The target is a nitroreductase from the Terrabacteria group.

Target sequence: MVFDALFRVFVRLQVAIFRATNGRALSSIRGMPILLLTTVGRKTGQRRTTALMYMRDGDDYVITASNSGGDRHPAWFHNLQASPLVEIEVPGKRLQASASVATPAERERLWPELVRQAPFFDGYRRSTSRSIPMVLLRPR

Starting nanobody, numbered sequentially: QVQLQESGGGLVQAGGSLRLSCVASGRISSKRLDVWFRQAPGKERKFVAAIADRELFFAESVKGRFTISRDNAKNTVHLQMNSLKPEDTAVYYCHSNDLDTGPEYWGKGTQVTVSS

Predicted complex (target, then binder):
Amino acid sequence: MVFDALFRVFVRLQVAIFRATNGRALSSIRGMPILLLTTVGRKTGQRRTTALMYMRDGDDYVITASNSGGDRHPAWFHNLQASPLVEIEVPGKRLQASASVATPAERERLWPELVRQAPFFDGYRRSTSRSIPMVLLRPR
Amino acid sequence: QVQLQESGGGLVQAGGSLRLSCVASGRISSKRLDVWFRQAPGKERKFVAAIADRELFFAESVKGRFTISRDNAKNTVHLQMNSLKPEDTAVYYCHSNDLDTGPEYWGKGTQVTVSS
């Protein structure tokens, strides 16, 4: 409860700083670039924005539903499955994108590349029994 | 529809103090984040301080010199700025948003000038 409330404050502060500086502040964390993802809440219909590390795959932005190695998928993953048209913000631009969950073949190709750039993601995989989804965001 | 208005800016000598206020003219969620940003001429806007419930956050450059508080009864956020330096010269903006998904609101800014 207390940690959940503090985490929400921290996330919202990150979003505020990112937007106020056009992504020049908080443009990367631990060597990975940051985007803001806005999804429509599956139950509430309200817009929800979070900061996520990403990598590129051609024109796509690739994000990972690691939930820091937790056993549950993050809320934004469920949200974008219900409403796949999302917004992303990267330094200097705000885009609409179509979200698709990576196929097993796509994940097999992309996961090693993610771990190569950010080895700590392999620790997240080892921390949970669930298969950690990857999501491709194709700009429209 | 919420409007934010900053006040309390002005000219002050280095080492002096100023107290900024940001008054909201409308209903903002009790689950809100209030943030002060500043922007020096020709520079990018930078984070200064934030308050959400009982949690306080400060930029490293102002830690120990600035404090932030909120008066919910008056719908006002205060930034107390002590030991001011010329580097603190900027337009100061207040910003408010709902912790969940609500709208973001910005003030028009108040000038703070710290002379050496």

Every structure here, and every conclusion about binding, comes from computational prediction rather than measurement.

What does p.His95Phe + p.Asn97Glu + p.Asp100Glu do to the starting design? Predicted binding is essentially unchanged, so the start remains the incumbent. In the binder's CDR3, Phe95 packs against target Ala16, which histidine only grazed, and Glu97 turns a hydrogen bond with target Arg12 into a salt bridge. However, position 100 loses its salt bridge to target Arg8, so gains and losses may cancel.

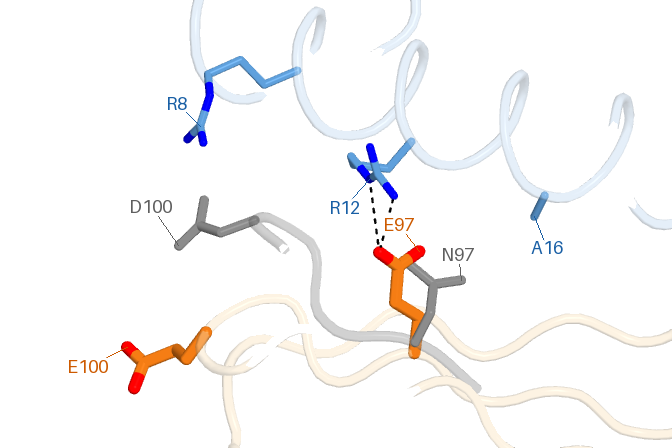
Mutations p.Asn97Glu + p.Asp100Glu near target Arg8, Arg12 and Ala16, with old side chains gray, new ones orange and target residues blue. In every panel, a dashed line is a polar contact in that particular model; the text counts only contacts that most of the models share.

How does p.Asn97His fare alone? It is predicted to impair binding greatly. Asn97 donates or accepts hydrogen bonds through its amide and makes one with target Arg12, whereas the histidine variant cannot be placed reliably. A rigid ring may fit poorly beside that arginine.

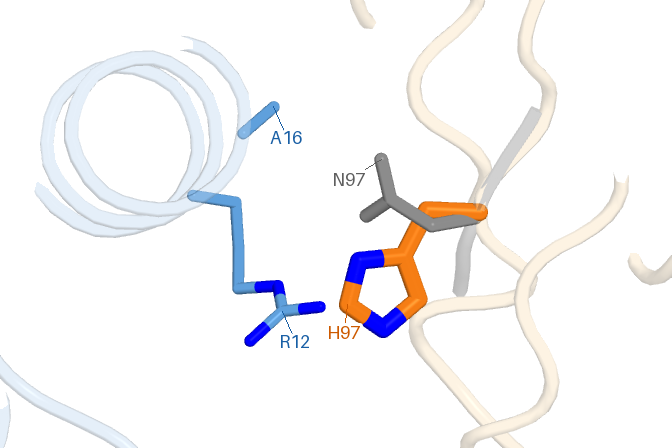
Mutation p.Asn97His, laid onto the earlier pose, with target Arg12 and Ala16.

What follows from p.Phe57Val in CDR2? The result is a large predicted loss. Phe57 covers Val9 and Leu13 on a target helix, and with valine no dependable binding mode emerges. Valine is also hydrophobic, but probably too small to span this patch.

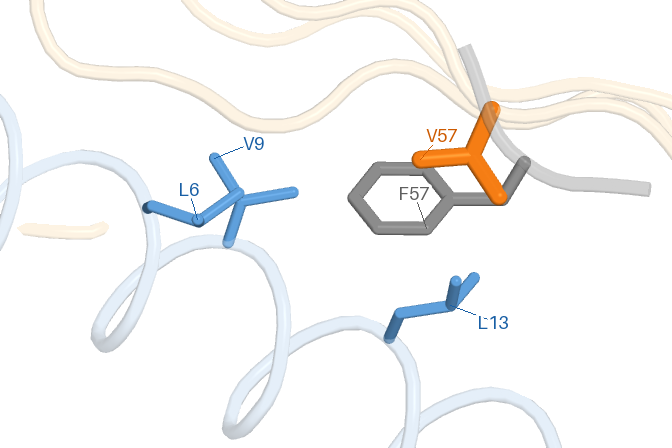
Mutation p.Phe57Val with target Leu6, Val9 and Leu13.

How does p.Glu55Leu + p.Asn97Glu + p.Gly102Glu compare with the incumbent? It is superior by the score and takes over. In CDR2, Leu55 extends the contact with target Leu6 to Val9, matching a nonpolar side chain to a nonpolar surface. Glu97 forms a salt bridge with target Arg12. Where glycine hardly reached Arg12, Glu102 pairs with target Arg12 and Arg48 and hydrogen-bonds to Thr49. Acids suit this basic patch, though no single mutation can be credited.

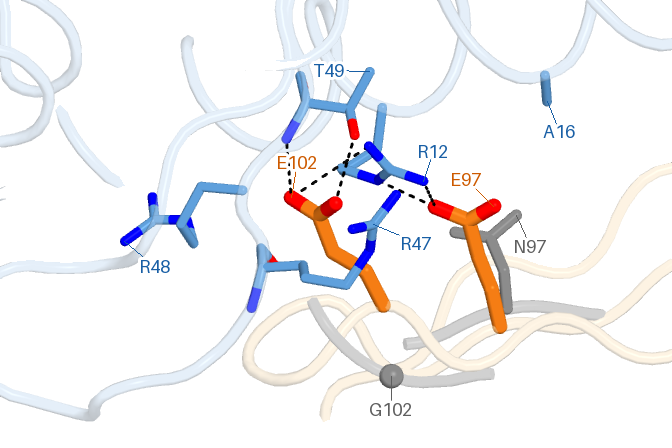
Mutations p.Gly102Glu + p.Asn97Glu with target Arg12, Ala16, Arg47, Arg48 and Thr49.

What happens with p.Glu97Trp? It is predicted to impair binding. Tryptophan removes the charge that paired with target Arg12, and the model finds no convincing placement. Together with the histidine result, this suggests that rings are unwelcome at position 97.

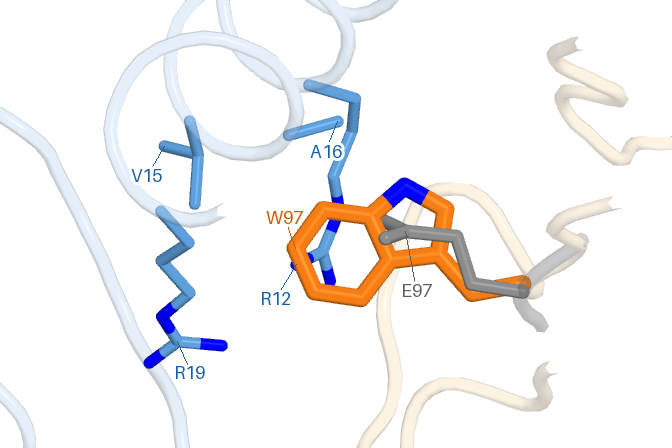
Mutation p.Glu97Trp with target Arg12, Val15, Ala16 and Arg19.

What is the effect of p.Ser29Phe + p.Phe58Tyr + p.His95Phe? It brings a predicted gain, and all three mutations are carried forward. Positions 29 in CDR1 and 58 in CDR2 make no lasting target contact before or after. Phe95 again rests on target Ala16, where histidine scarcely touched. This nonpolar contact is a plausible cause, but the trial does not isolate it.

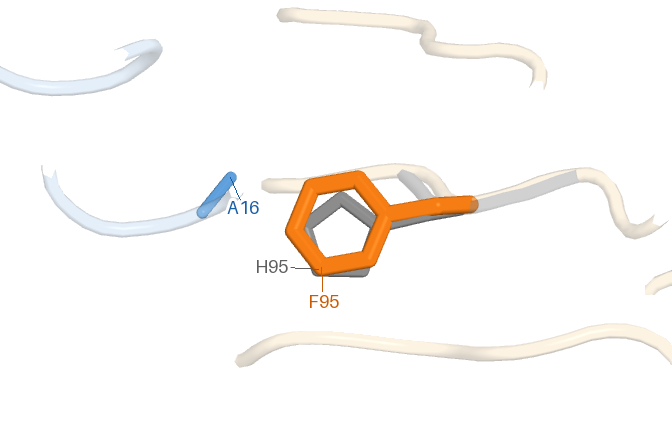
Mutation p.His95Phe with target Ala16.

Where does p.Ala52Pro + p.Phe57Val + p.Glu102Asp rank? It is far inferior by the score. In CDR2, Pro52 adds target Phe10 to alanine's contact with Val9, while Val57 trades Val9 for Phe10. The binder's Val35 and Phe47 both lose target Leu13. Glu102, modelled in this incumbent against target Arg8, Arg12, Arg48 and Thr49, gives way to a shorter acid that keeps only the Arg12 salt bridge. Since p.Phe57Val was damaging alone, it may explain much of the loss.

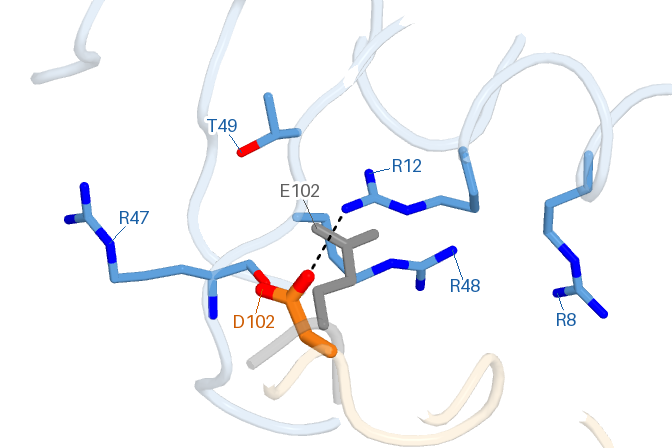
Mutation p.Glu102Asp with target Arg8, Arg12, Arg47, Arg48 and Thr49.

What does p.Phe57Ile + p.Glu97Gln + p.Asp100Gly bring? The outcome is a predicted loss. Ile57 keeps target Leu13 but shifts from Val9 to Phe10. Neutral Gln97 offers target Arg12 a hydrogen bond in place of a salt bridge, and Gly100 gives up the backbone hydrogen bond that Asp100 made to target Arg48. Any of these could contribute.

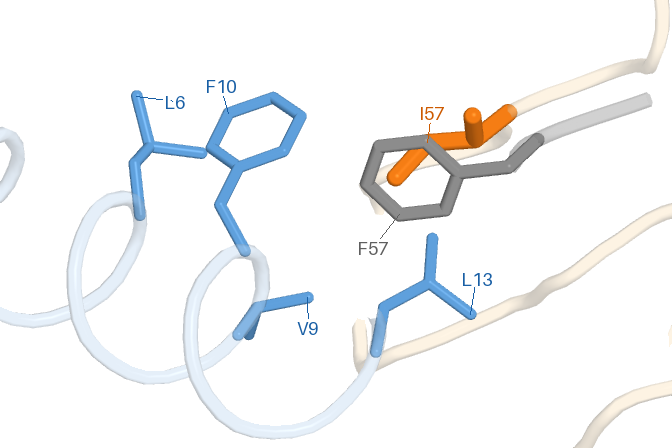
Mutation p.Phe57Ile with target Leu6, Val9, Phe10 and Leu13.

How is binding expected to respond to p.Leu55Ser + p.Phe57Val + p.Glu102Tyr? This set is predicted to impair it severely. Small, polar Ser55 loses target Val9 and only brushes Leu6, while Val57 retains Leu13 alone. Tyr102 lies against target Arg12 and Arg48 but cannot make glutamate's salt bridges. Both hydrophobic coverage and charge pairing diminish, so the cause may be shared.

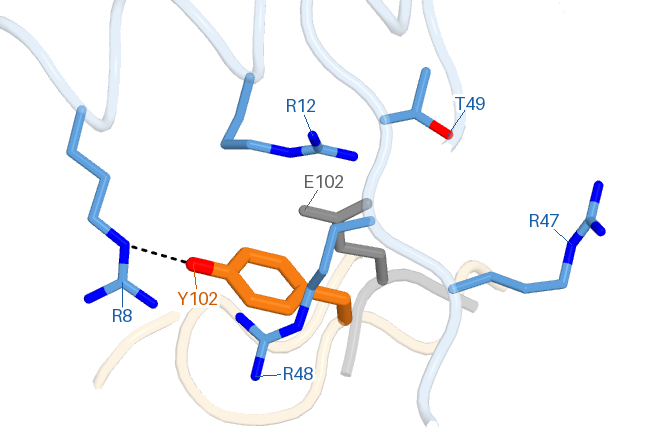
Mutation p.Glu102Tyr with target Arg8, Arg12, Arg47, Arg48 and Thr49.

What comes of p.Leu99Asp in CDR3? The variant is inferior by the score. Asp99 still packs on target Arg12, but it loses the backbone hydrogen bond to Arg8 and gains no salt bridge. Binder Asp100 also loses its bond to target Arg48. An acid near arginines is evidently not enough; leucine may be better at holding the loop against the nonpolar stem of Arg12.

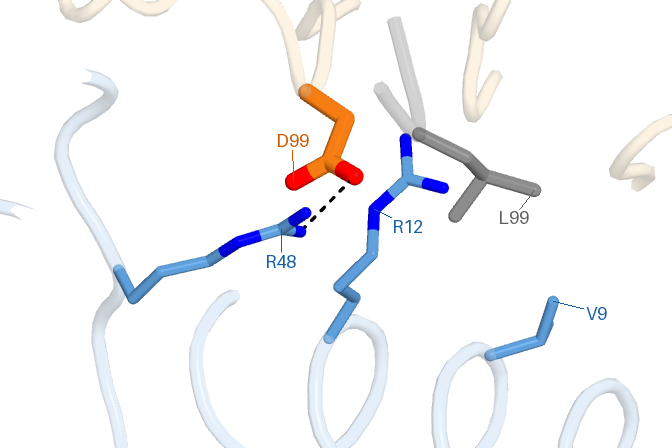
Mutation p.Leu99Asp with target Val9, Arg12 and Arg48.

How does the design take p.Ala52Leu? It suffers a large predicted loss. Ala52 sits against target Val9, and the leucine variant yields no trustworthy complex. The likely reason is that this spot has little room for a bigger side chain.

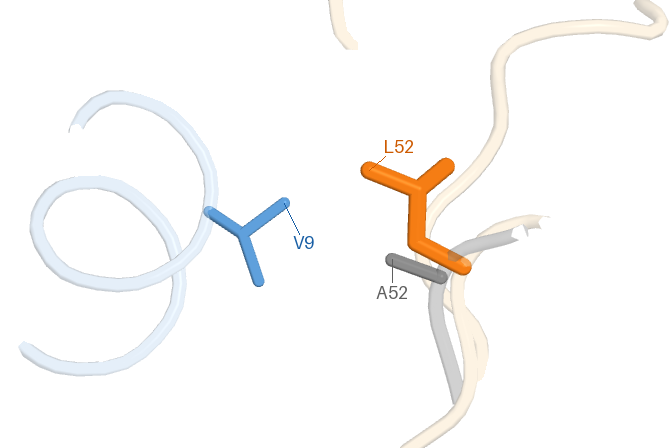
Mutation p.Ala52Leu with target Val9.

What does p.Pro103Arg in CDR3 do? It is predicted to improve binding greatly and becomes the incumbent. Neither proline nor arginine touches the target steadily, and the only other change is that binder Glu97 stops packing on target Arg12 while keeping its salt bridge. The contacts do not explain the gain. Removing proline might let the loop settle more favorably, but that is conjecture.

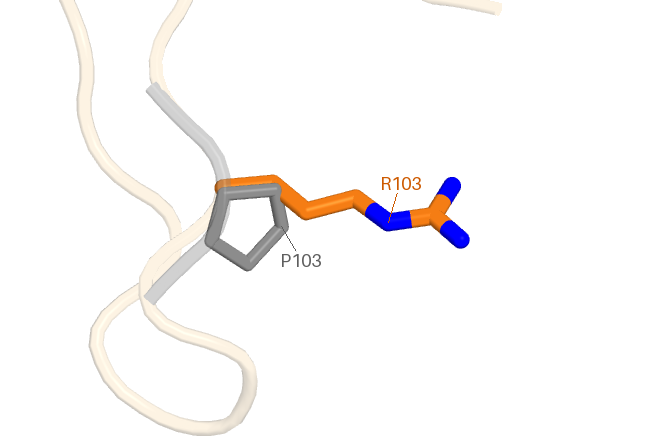
Mutation p.Pro103Arg, with no target residue close enough to be drawn.

What is the outcome of p.Phe95Pro + p.Asp100Ile + p.Glu104Tyr? It is a large predicted loss, and the binder docks differently. Pro95 meets target Phe10 instead of Ala16. Position 100 leaves target Arg48 for Ser66, Phe120, Phe121 and Tyr124. Position 104 abandons its salt bridge with target Arg19 for Phe7, Phe10, Val11 and Gln14. Replacing two acids with hydrophobic residues may draw CDR3 toward a greasier surface, yet the new contacts do not compensate.

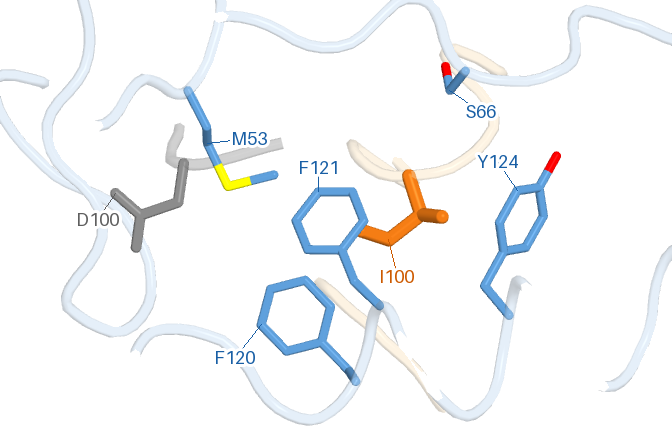
Mutation p.Asp100Ile, with the old binder laid onto the new pose, near target Met53, Ser66, Phe120, Phe121 and Tyr124.

How does p.Leu33Pro + p.Phe95Tyr + p.Leu99Gln measure up? By the score it is far inferior. In CDR1, Pro33 keeps target Arg12 but loses Leu13. Tyr95 preserves the contact with target Ala16, while Gln99 leaves Arg8 and Arg12 and merely skims Arg48. Binder Phe47, Leu55 and Phe57 each shed a hydrophobic contact too, suggesting a looser fit along the helix.

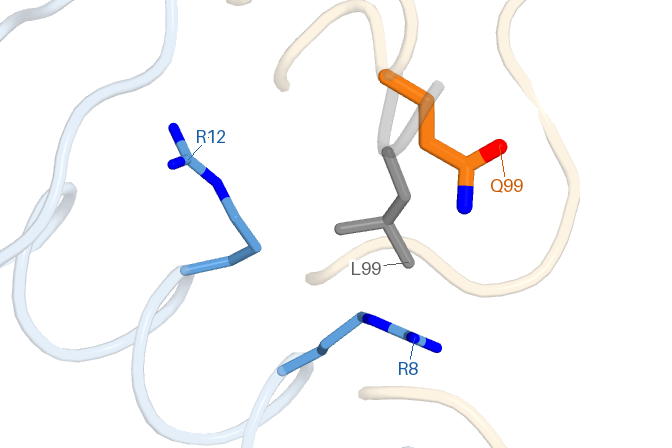
Mutation p.Leu99Gln with target Arg8 and Arg12.

What happens under p.Glu97Ser + p.Glu102Gln + p.Glu104Pro? These mutations are predicted to impair binding sharply. The three glutamates formed salt bridges with target Arg12, Arg48 and Arg19, and the variant has no reliable docked position. Lost charge pairing is a likely cause, although proline could also distort CDR3.

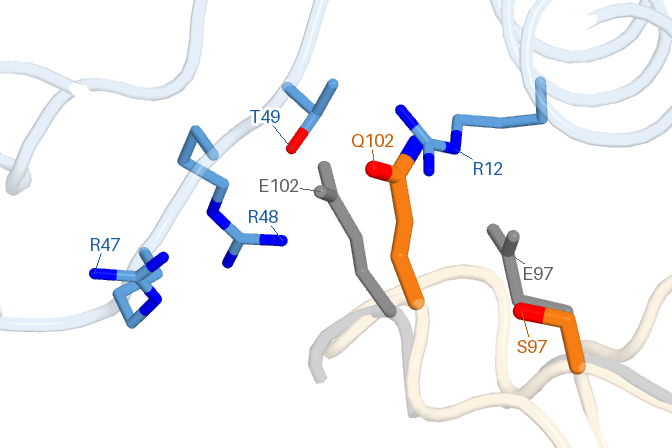
Mutations p.Glu102Gln + p.Glu97Ser, laid onto the earlier pose, with target Arg12, Arg47, Arg48 and Thr49.

And what of p.Phe95His + p.Glu97Ser + p.Glu102Gln? This gives a predicted loss. His95 and Ser97 hardly reach target Ala16 and Arg12, respectively. Gln102 keeps glutamate's packing and its bond to the backbone of target Thr49, but has only a hydrogen bond to Arg12 in place of two salt bridges. Binder Asp100 and Glu104 pick up salt bridges to target Arg8 and Arg12, which may help explain why the loss is smaller than in the previous trial.

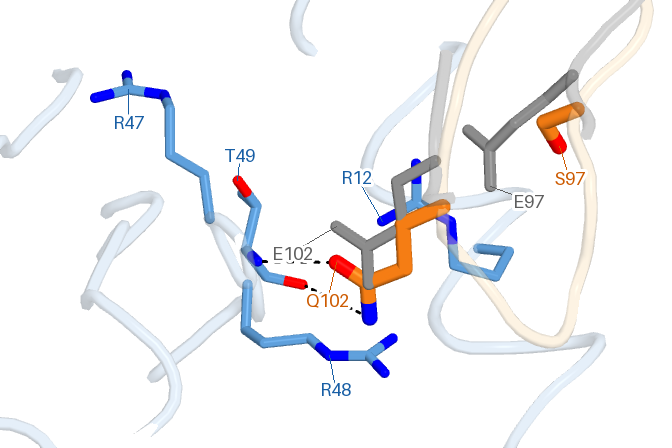
Mutations p.Glu102Gln + p.Glu97Ser with target Arg12, Arg47, Arg48 and Thr49.

The best design overall carries p.Ser29Phe + p.Glu55Leu + p.Phe58Tyr + p.His95Phe + p.Asn97Glu + p.Gly102Glu + p.Pro103Arg. It is far superior to the start by the score, and its interface is predicted with confidence.

Final sequence: QVQLQESGGGLVQAGGSLRLSCVASGRIFSKRLDVWFRQAPGKERKFVAAIADRLLFYAESVKGRFTISRDNAKNTVHLQMNSLKPEDTAVYYCFSEDLDTEREYWGKGTQVTVSS

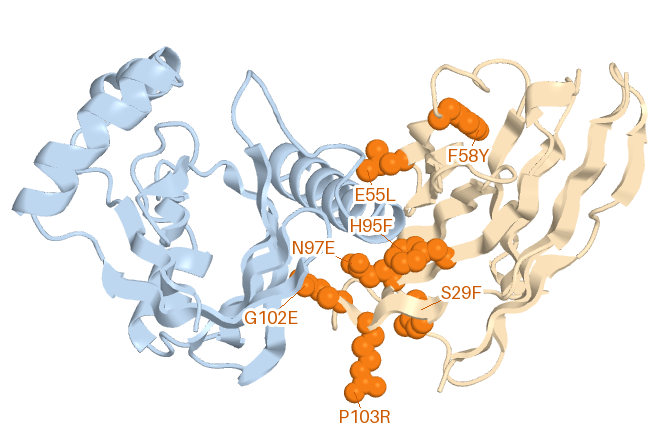
The whole final complex, with the target pale blue, the binder pale orange and side chains that differ from the start as orange spheres.

The predictions favor a binder that covers the nonpolar face of the target's helix. Binder Leu55, Phe57 and a small Ala52 meet target Leu6, Val9 and Leu13, supported by Leu33 and Phe47. Binder Phe37, Phe95 and Trp106 continue the coverage over target Ala16, Ile17 and Ala20.

They also favor well-placed acids for the target's arginines: Glu97 for Arg12, Glu102 for Arg12 and Arg48, Glu104 for Arg19, and framework Glu44 for Arg24. Among these, the binder does best with leucine at 99 and, for reasons the contacts leave open, arginine rather than proline at 103. The changes they disfavor are rings at 97, a smaller side chain at 57, bulk at 52, aspartate at 99, and combinations that strip CDR3 of its acids.